# Side-chain changes in a minibinder against a BrnT family toxin

The target was a bacterial BrnT family toxin.

Target sequence: MGVRFEWDPPKAAANLRTHRVSFAEAVTVLEDEFALTREDPDAVEEPRFVTLGLSSLGNLLVVVYAYREPDIIRVISAWKANKHQRVLYEEGRS

Starting binder sequence: METKKYENMTPKEVKKELRRDIRKIPNIRVNGVQVAETKKGKFYAYVFVTDKKKGERVARIFKANSARELAEKVLEAMEELSQ

The predicted pose of the binder on its target:
């Protein structure tokens, strides 16, 4: 049984306008062997996770998402990594 | 498959070791593994593999109260998929 990706369409459109990253691209970072994943410390109601990784298009992205039952990943936001995050990512590759 | 080695691993270590152990299971190609631990010590994983028998991509989400329990759940599920 496969994982499905979901998102709120207005939020996806706003994210593309503001950050120039589509959620369809964002989810591809989950396939990155070198991605760094941790809990979003700002999550209140349900655990949220942040993955820093390379997309299928070669962009280094930060992606915020939650797991939903029974096998759903809900994408919340995504944007291009800043310089500090790129350094962290490159250190994890060594 | 033995999971005692996972007992004190960090999420990063679990991710790396799961990729290694899943590669040992026949008929499965590992595509992605993401592992995180919450402040409360809960472990979560996203595991994305190719079932070579069917040529299908399969992804699963796992939750556990420890690194070792997470690994047990993941490896058991991958062994079942491989059959």

All structures and binding effects reported here were predicted by computation, not measured.

## 1. Q34Y/R60H

Against the target, Q34Y/R60H was predicted to perform far worse than the starting design. Binder Q34, on strand 1, had hydrogen-bonded to target T37 and the backbone of L30 and D32; binder R60, on strand 3, had only grazed the target. The candidate gave no reliable pose. Tyrosine probably could not reproduce the amide's bonds, although neither change was isolated.

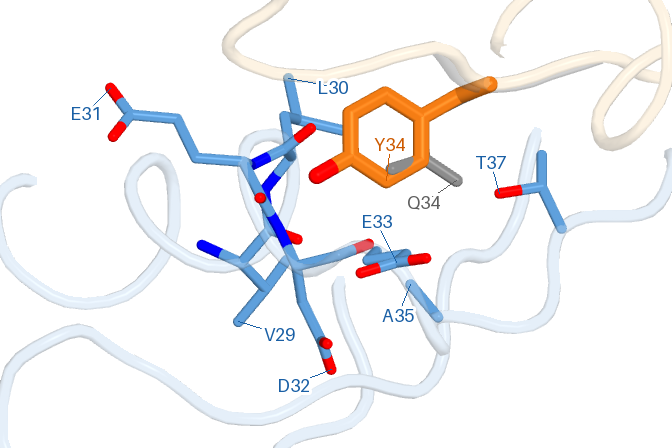
Q34Y laid onto the earlier pose, with the old side chain gray, the new one orange, and target residues including L30, D32 and T37 blue. Here and below, any dashes link polar atoms that lie close in one sampled model; the text goes by what most predictions agree on, which may be fewer bonds.

## 2. A36K

A36K left the starting design by far the better predicted binder. The strand 1 alanine had rested against target R38 and F49, and the candidate could not be placed with confidence. A long, positive side chain plausibly fitted poorly beside an arginine and an aromatic ring.

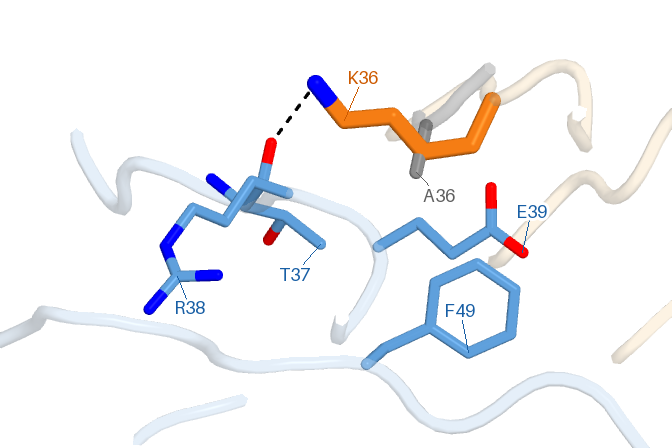
A36K with target T37, R38, E39 and F49.

## 3. R19Y/T38K

With R19Y/T38K, the binder was expected to bind far less tightly. R19, on binder helix 1, had formed a salt bridge with target E33, and T38, on strand 1, had met target E39, P47 and F49. No dependable complex emerged to show which change was responsible.

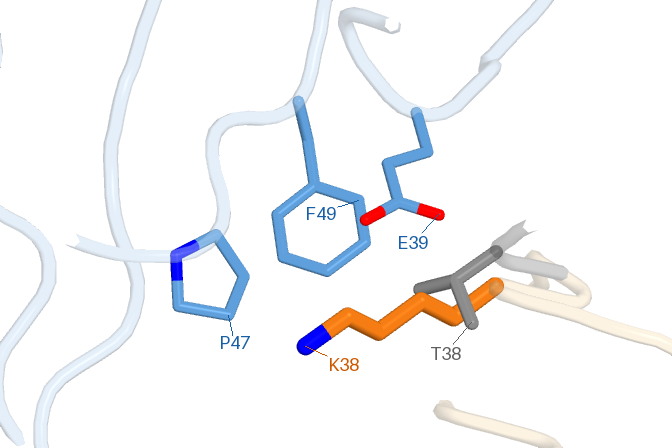
T38K with target E39, P47 and F49.

## 4. R23Y/I61Y

The R23Y/I61Y candidate performed worse than the starting design in the predictions. Binder R23, on helix 1, had scarcely reached target E33, whereas I61, on strand 3, had nestled among target V3, Y67 and D71. Crowding by the ring at position 61 was possible, but the uncertain pose and paired changes left the cause open.

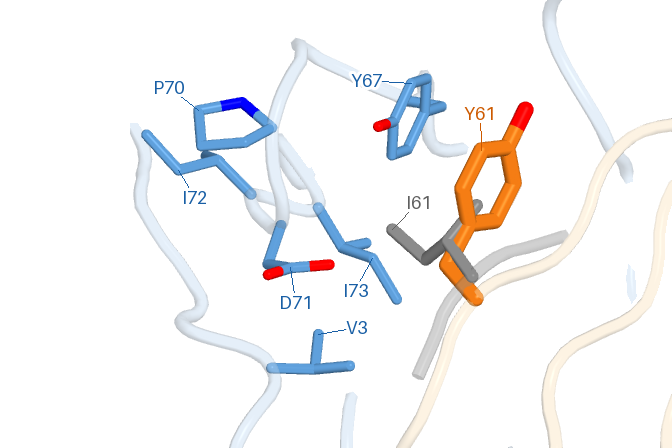
I61Y with target residues including V3, Y67, D71 and I73.

## 5. R19I/K63E

Once R19I/K63E was introduced, the starting design was outperformed as a predicted binder, and the candidate became the working design. On helix 1, binder I19 still touched target E33, without the salt bridge. On strand 3, binder E63 replaced a salt bridge to target E69 with a like-charge approach.

Neither local effect explained the gain, which may have reflected repacking of strand 2. Binder Y46 exchanged target V3 and L30 for F49 and Y65, and binder F48 reached target F5. Neither change could be credited alone.

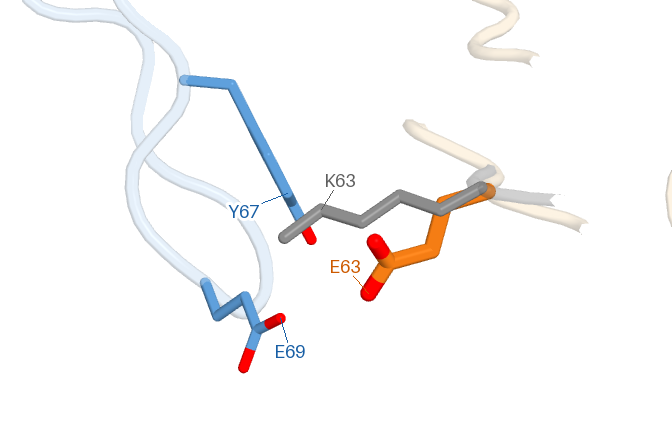
K63E with target Y67 and E69.

## 6. F43W

With F43W, the binder was expected to bind more tightly, and the change was carried forward. Neither phenylalanine nor tryptophan at this strand 2 position made persistent contact with the target, so the contacts did not explain the result. The larger ring may have supported the binder's own fold.

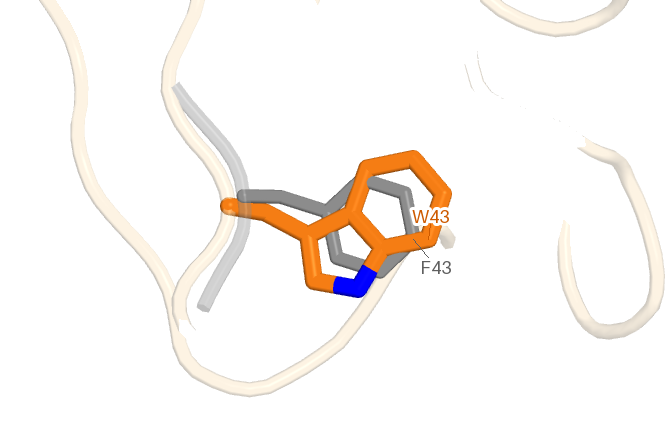
F43W, with no target residue close enough to be drawn.

## 7. I61R

The I61R candidate was predicted to perform far worse than the working design. The strand 3 isoleucine had contacted target V3, Y67, D71 and I73; arginine kept only Y67. Binder A36 also lost target R38, and binder Y44 lost target P47 and Y67. A long, charged side chain apparently suited this largely nonpolar patch poorly and loosened packing across the sheet.

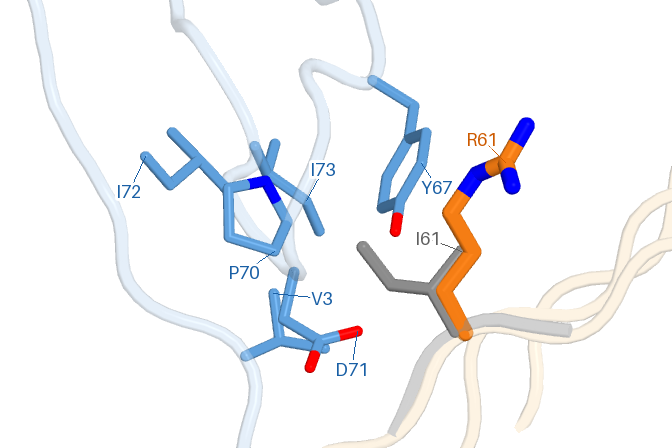
I61R with target residues including V3, Y67, D71 and I73.

## 8. F48K/A59F

After F48K/A59F, the working design remained much the better computed binder. F48, on binder strand 2, had covered target F5, L30 and E31. A59, on binder strand 3, had lain against target V3 and shared a backbone hydrogen bond with it. No convincing pose resulted. Removing a ring from one site, forcing one into the other, or both could have spoiled the fit.

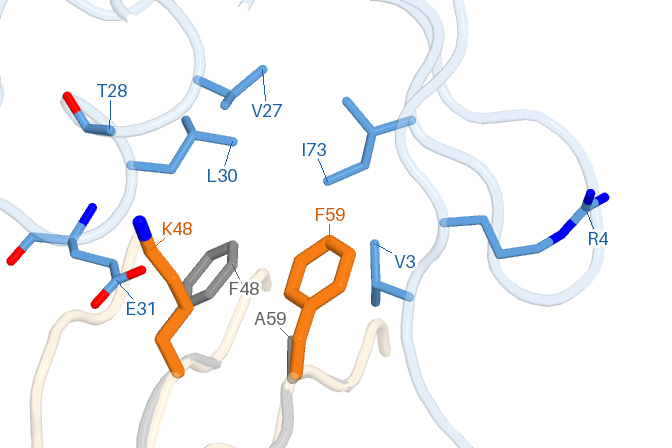
F48K/A59F laid onto the earlier pose, with target residues including V3, L30 and E31.

## 9. Q34E/I61V

With Q34E/I61V, far weaker binding was expected, and the binder's placement was uncertain. On strand 1, glutamate lacked the amide donor that binder Q34 could offer to the backbone of target L30 and D32. On strand 3, valine shortened the side chain that had reached target V3, Y67, D71 and I73. Either loss could have contributed.

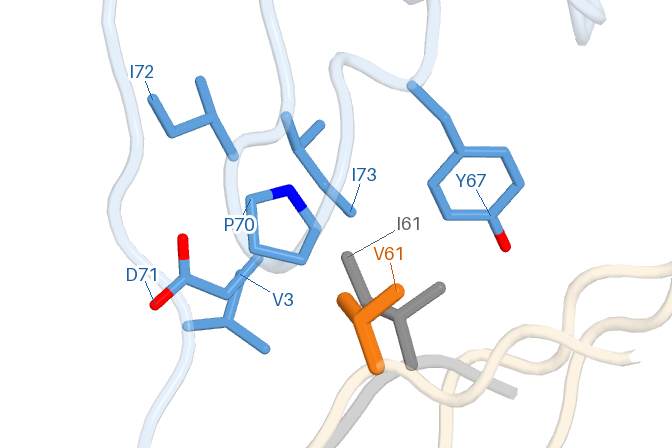
I61V with target residues including V3, Y67, D71 and I73.

## 10. Y46F/E63K

Against the target, Y46F/E63K was predicted to perform better than the working design, and both changes were retained. Binder F46, on strand 2, kept the contacts with target F49, Y65 and I73. The restored K63, on strand 3, lay along target Y67 and bridged to E69. Binder N31 gained a hydrogen bond to target E31, while binder T38 lost target F49. Shedding a hydroxyl in nonpolar surroundings and relieving charge repulsion were both plausible causes.

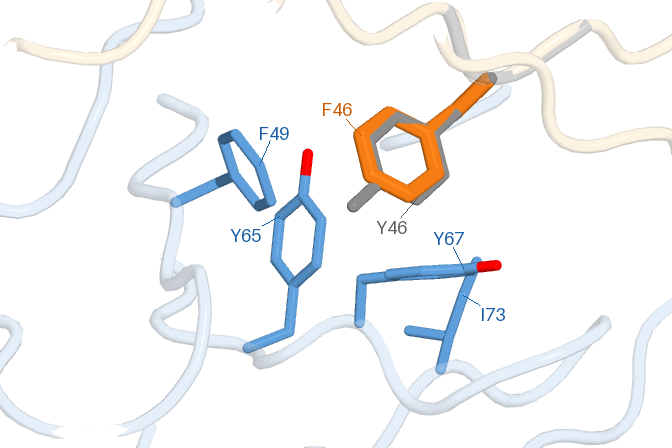
Y46F with target F49, Y65, Y67 and I73.

## 11. K12H/T38I

K12H/T38I roughly matched the working design as a predicted binder and was not retained. Position 12, on binder helix 1, traded a glancing contact with target G92 for one with L36. Binder I38, on strand 1, kept target E39 and added F49, but the extra nonpolar contact brought no evident net benefit.

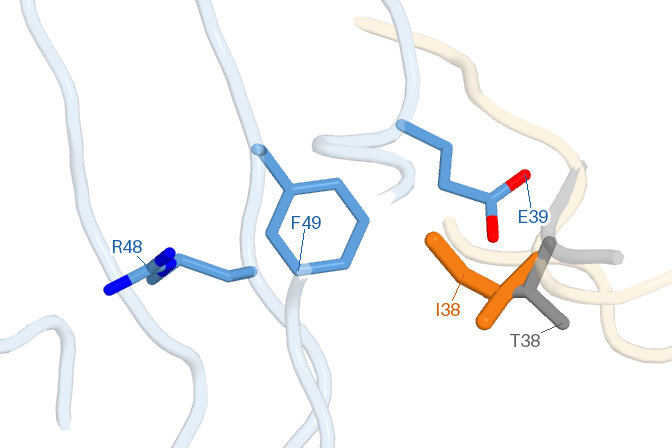
T38I with target E39, R48 and F49.

## 12. Q34R/E37F

With Q34R/E37F, both on strand 1, the binder was expected to bind far less tightly. Binder R34 touched target E33, A35 and T37 and still bonded to the D32 backbone, but the hydrogen bonds to L30 and T37 disappeared. Binder I19 and N31 lost target E33 and E31, respectively. Gains between binder T38 and target F49, and between the backbones of binder A59 and target V3, did not compensate. Binder position 37 only brushed target E39 throughout, which suggested, without establishing, that the damage arose at position 34.

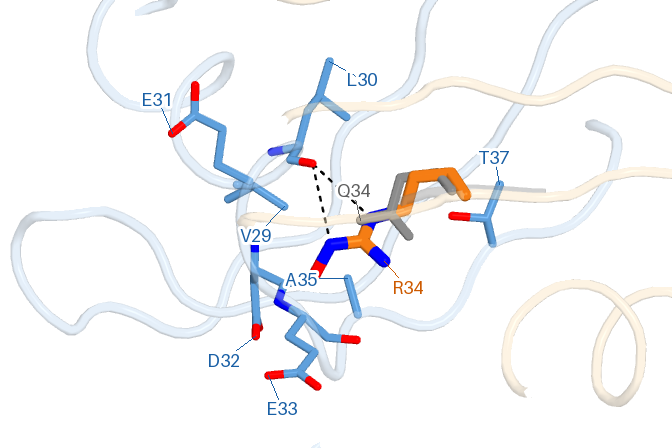
Q34R with target residues including L30, D32, E33, A35 and T37.

## 13. K63Q

The K63Q candidate was predicted to perform on par with the working design, which was kept. On strand 3, glutamine replaced the salt bridge to target E69 with a hydrogen bond and gave up contact with Y67. A neutral polar partner for that carboxylate appeared sufficient.

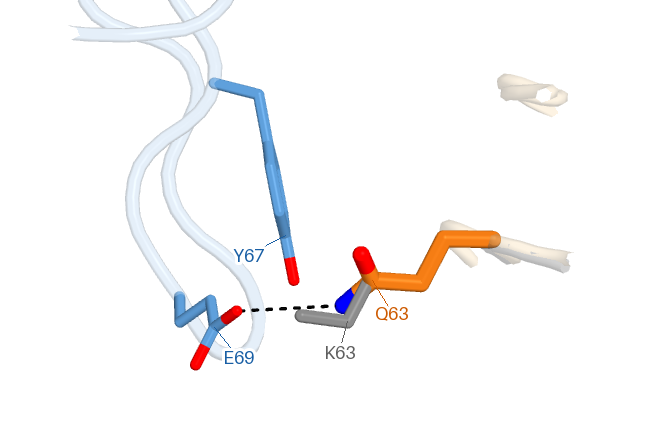
K63Q with target Y67 and E69.

## 14. I19S/T38D

I19S/T38D left the working design the better modelled binder. Serine on helix 1 no longer held contact with target E33. Aspartate on strand 1 stayed against target E39, while neighbouring binder K39 exchanged its backbone hydrogen bond to that residue for a bond to the target A43 backbone. Lost helix packing, repulsion between carboxylates, or both may have been responsible.

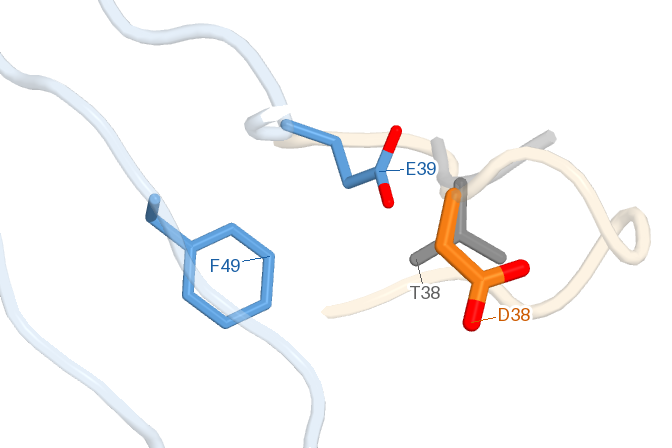
T38D with target E39 and F49.

## 15. A36L/A59V

With A36L/A59V, much weaker binding was expected. Binder L36, on strand 1, kept target F49 but touched E39 instead of R38; binder V59, on strand 3, still met target V3. Binder N31 lost its hydrogen bond to target E31, and binder Q34 its packing against target L30. Added bulk at either site may have kept the sheet from seating closely.

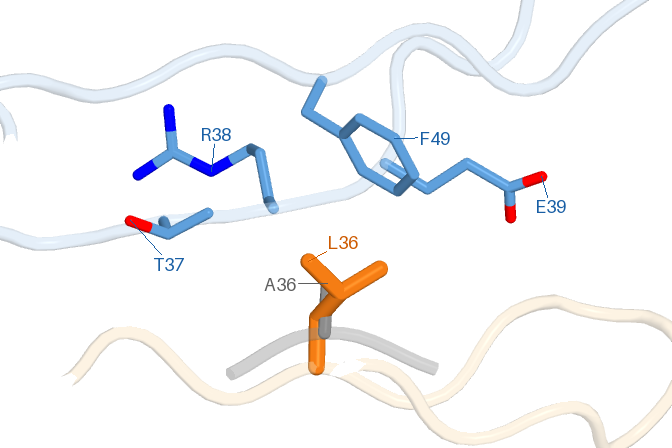
A36L with target T37, R38, E39 and F49.

## 16. F46L

The F46L candidate performed worse than the working design in the predictions. Leucine on strand 2 kept target I73 but exchanged F49 and Y65 for L30 and Y67. Binder T38 gained target P47 and F49, whereas binder N31 lost target E31 and binder Q34 lost its packing against target T37. A flat ring seemed to fill this aromatic site better than a branched chain.

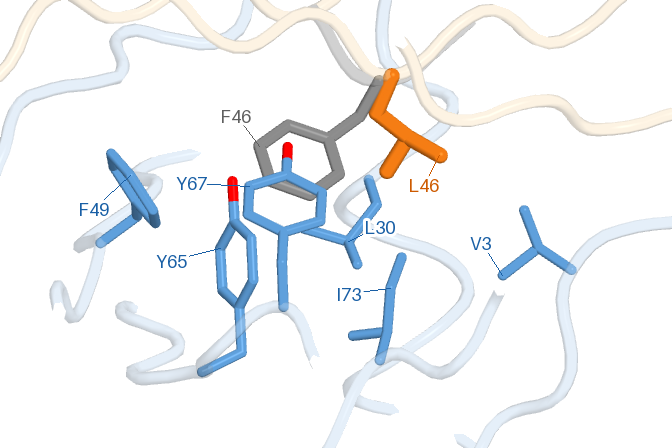
F46L with target residues including L30, F49, Y65, Y67 and I73.

## 17. R57S

When R57S was introduced, the working design was about matched in predicted binding and stayed unchanged. Serine on strand 3 gave up the salt bridge to target E31, and binder N31 lost its hydrogen bond to the same residue. These bonds apparently added little, as is common where water competes for charged groups.

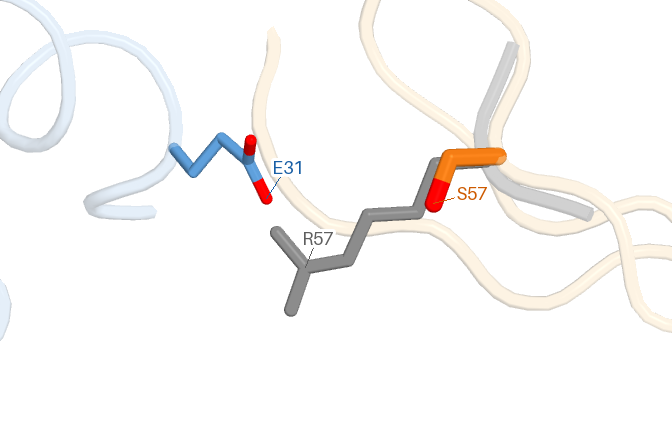
R57S with target E31.

## 18. N31Q/K63R

With N31Q/K63R, the binder was expected to bind about as tightly, and neither change was kept. Binder Q31, on strand 1, touched target E31 without the earlier hydrogen bond. Binder R63, on strand 3, stayed against target Y67 and hydrogen-bonded to it, but no longer bridged to E69. Both sites seemed to tolerate similar polar residues.

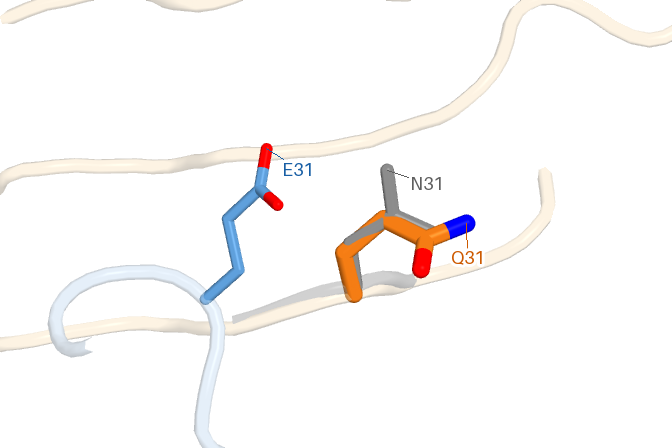
N31Q with target E31.

## 19. R23Y/F48E

Against the target, R23Y/F48E was predicted to perform far worse than the working design. Binder R23, on helix 1, had by then formed a salt bridge with target E33, and F48, on strand 2, had covered target F5, L30 and E31. No trustworthy pose was obtained. A carboxylate probably suited that nonpolar and acidic patch poorly, although the arginine's removal may also have mattered.

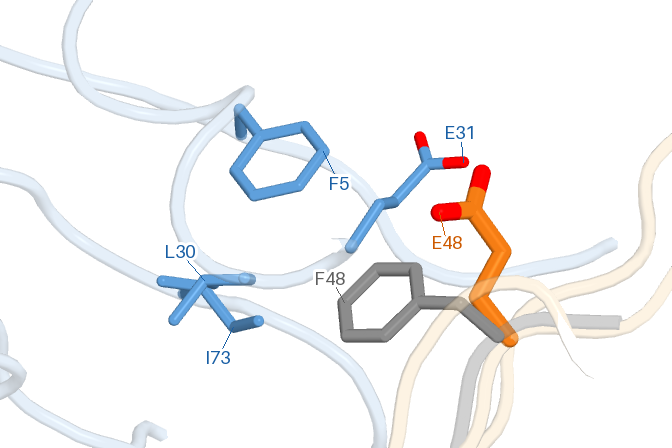
F48E laid onto the earlier pose, with target F5, L30, E31 and I73.

## Final design and target preferences

The best design of the series carried R19I/F43W/Y46F. It had a confidently modelled interface and was predicted to bind far better than the starting design.

Final binder sequence: METKKYENMTPKEVKKELIRDIRKIPNIRVNGVQVAETKKGKWYAFVFVTDKKKGERVARIFKANSARELAEKVLEAMEELSQ

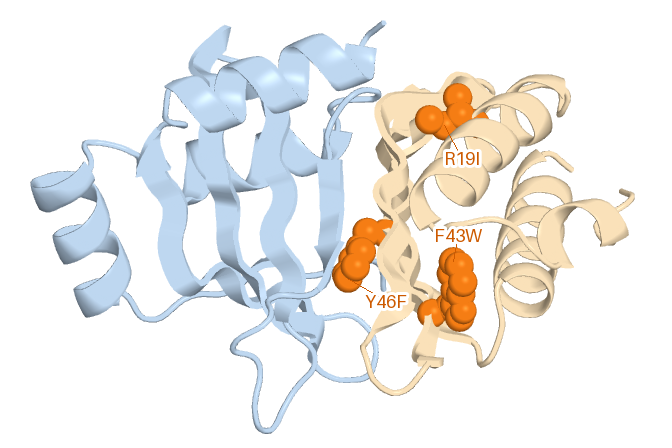
The final complex, with the target pale blue, the binder pale orange, and side chains that differ from the start as orange spheres.

The predictions favored a close-fitting sheet with a nonpolar centre. Binder Y44, F46, F48 and I61 covered a target surface that included V3, F5, L30, F49, Y65, Y67 and I73. Phenylalanine outperformed leucine at binder position 46, and isoleucine far outperformed arginine at 61. Paired changes also pointed to a ring at 48 and to glutamine at 34, whose amide bonded to the target backbone. Alanine was favored at 36 and, less certainly, at 59, as was tryptophan at 43, away from the interface.

Salt bridges from binder positions 19, 57 and 63 appeared dispensable. The predictions argued against bulk at 36, charge at 48 or 61, and replacement of Q34. Charge at 38 was also disfavored, although, as at 34 and 48, that evidence came only from paired changes.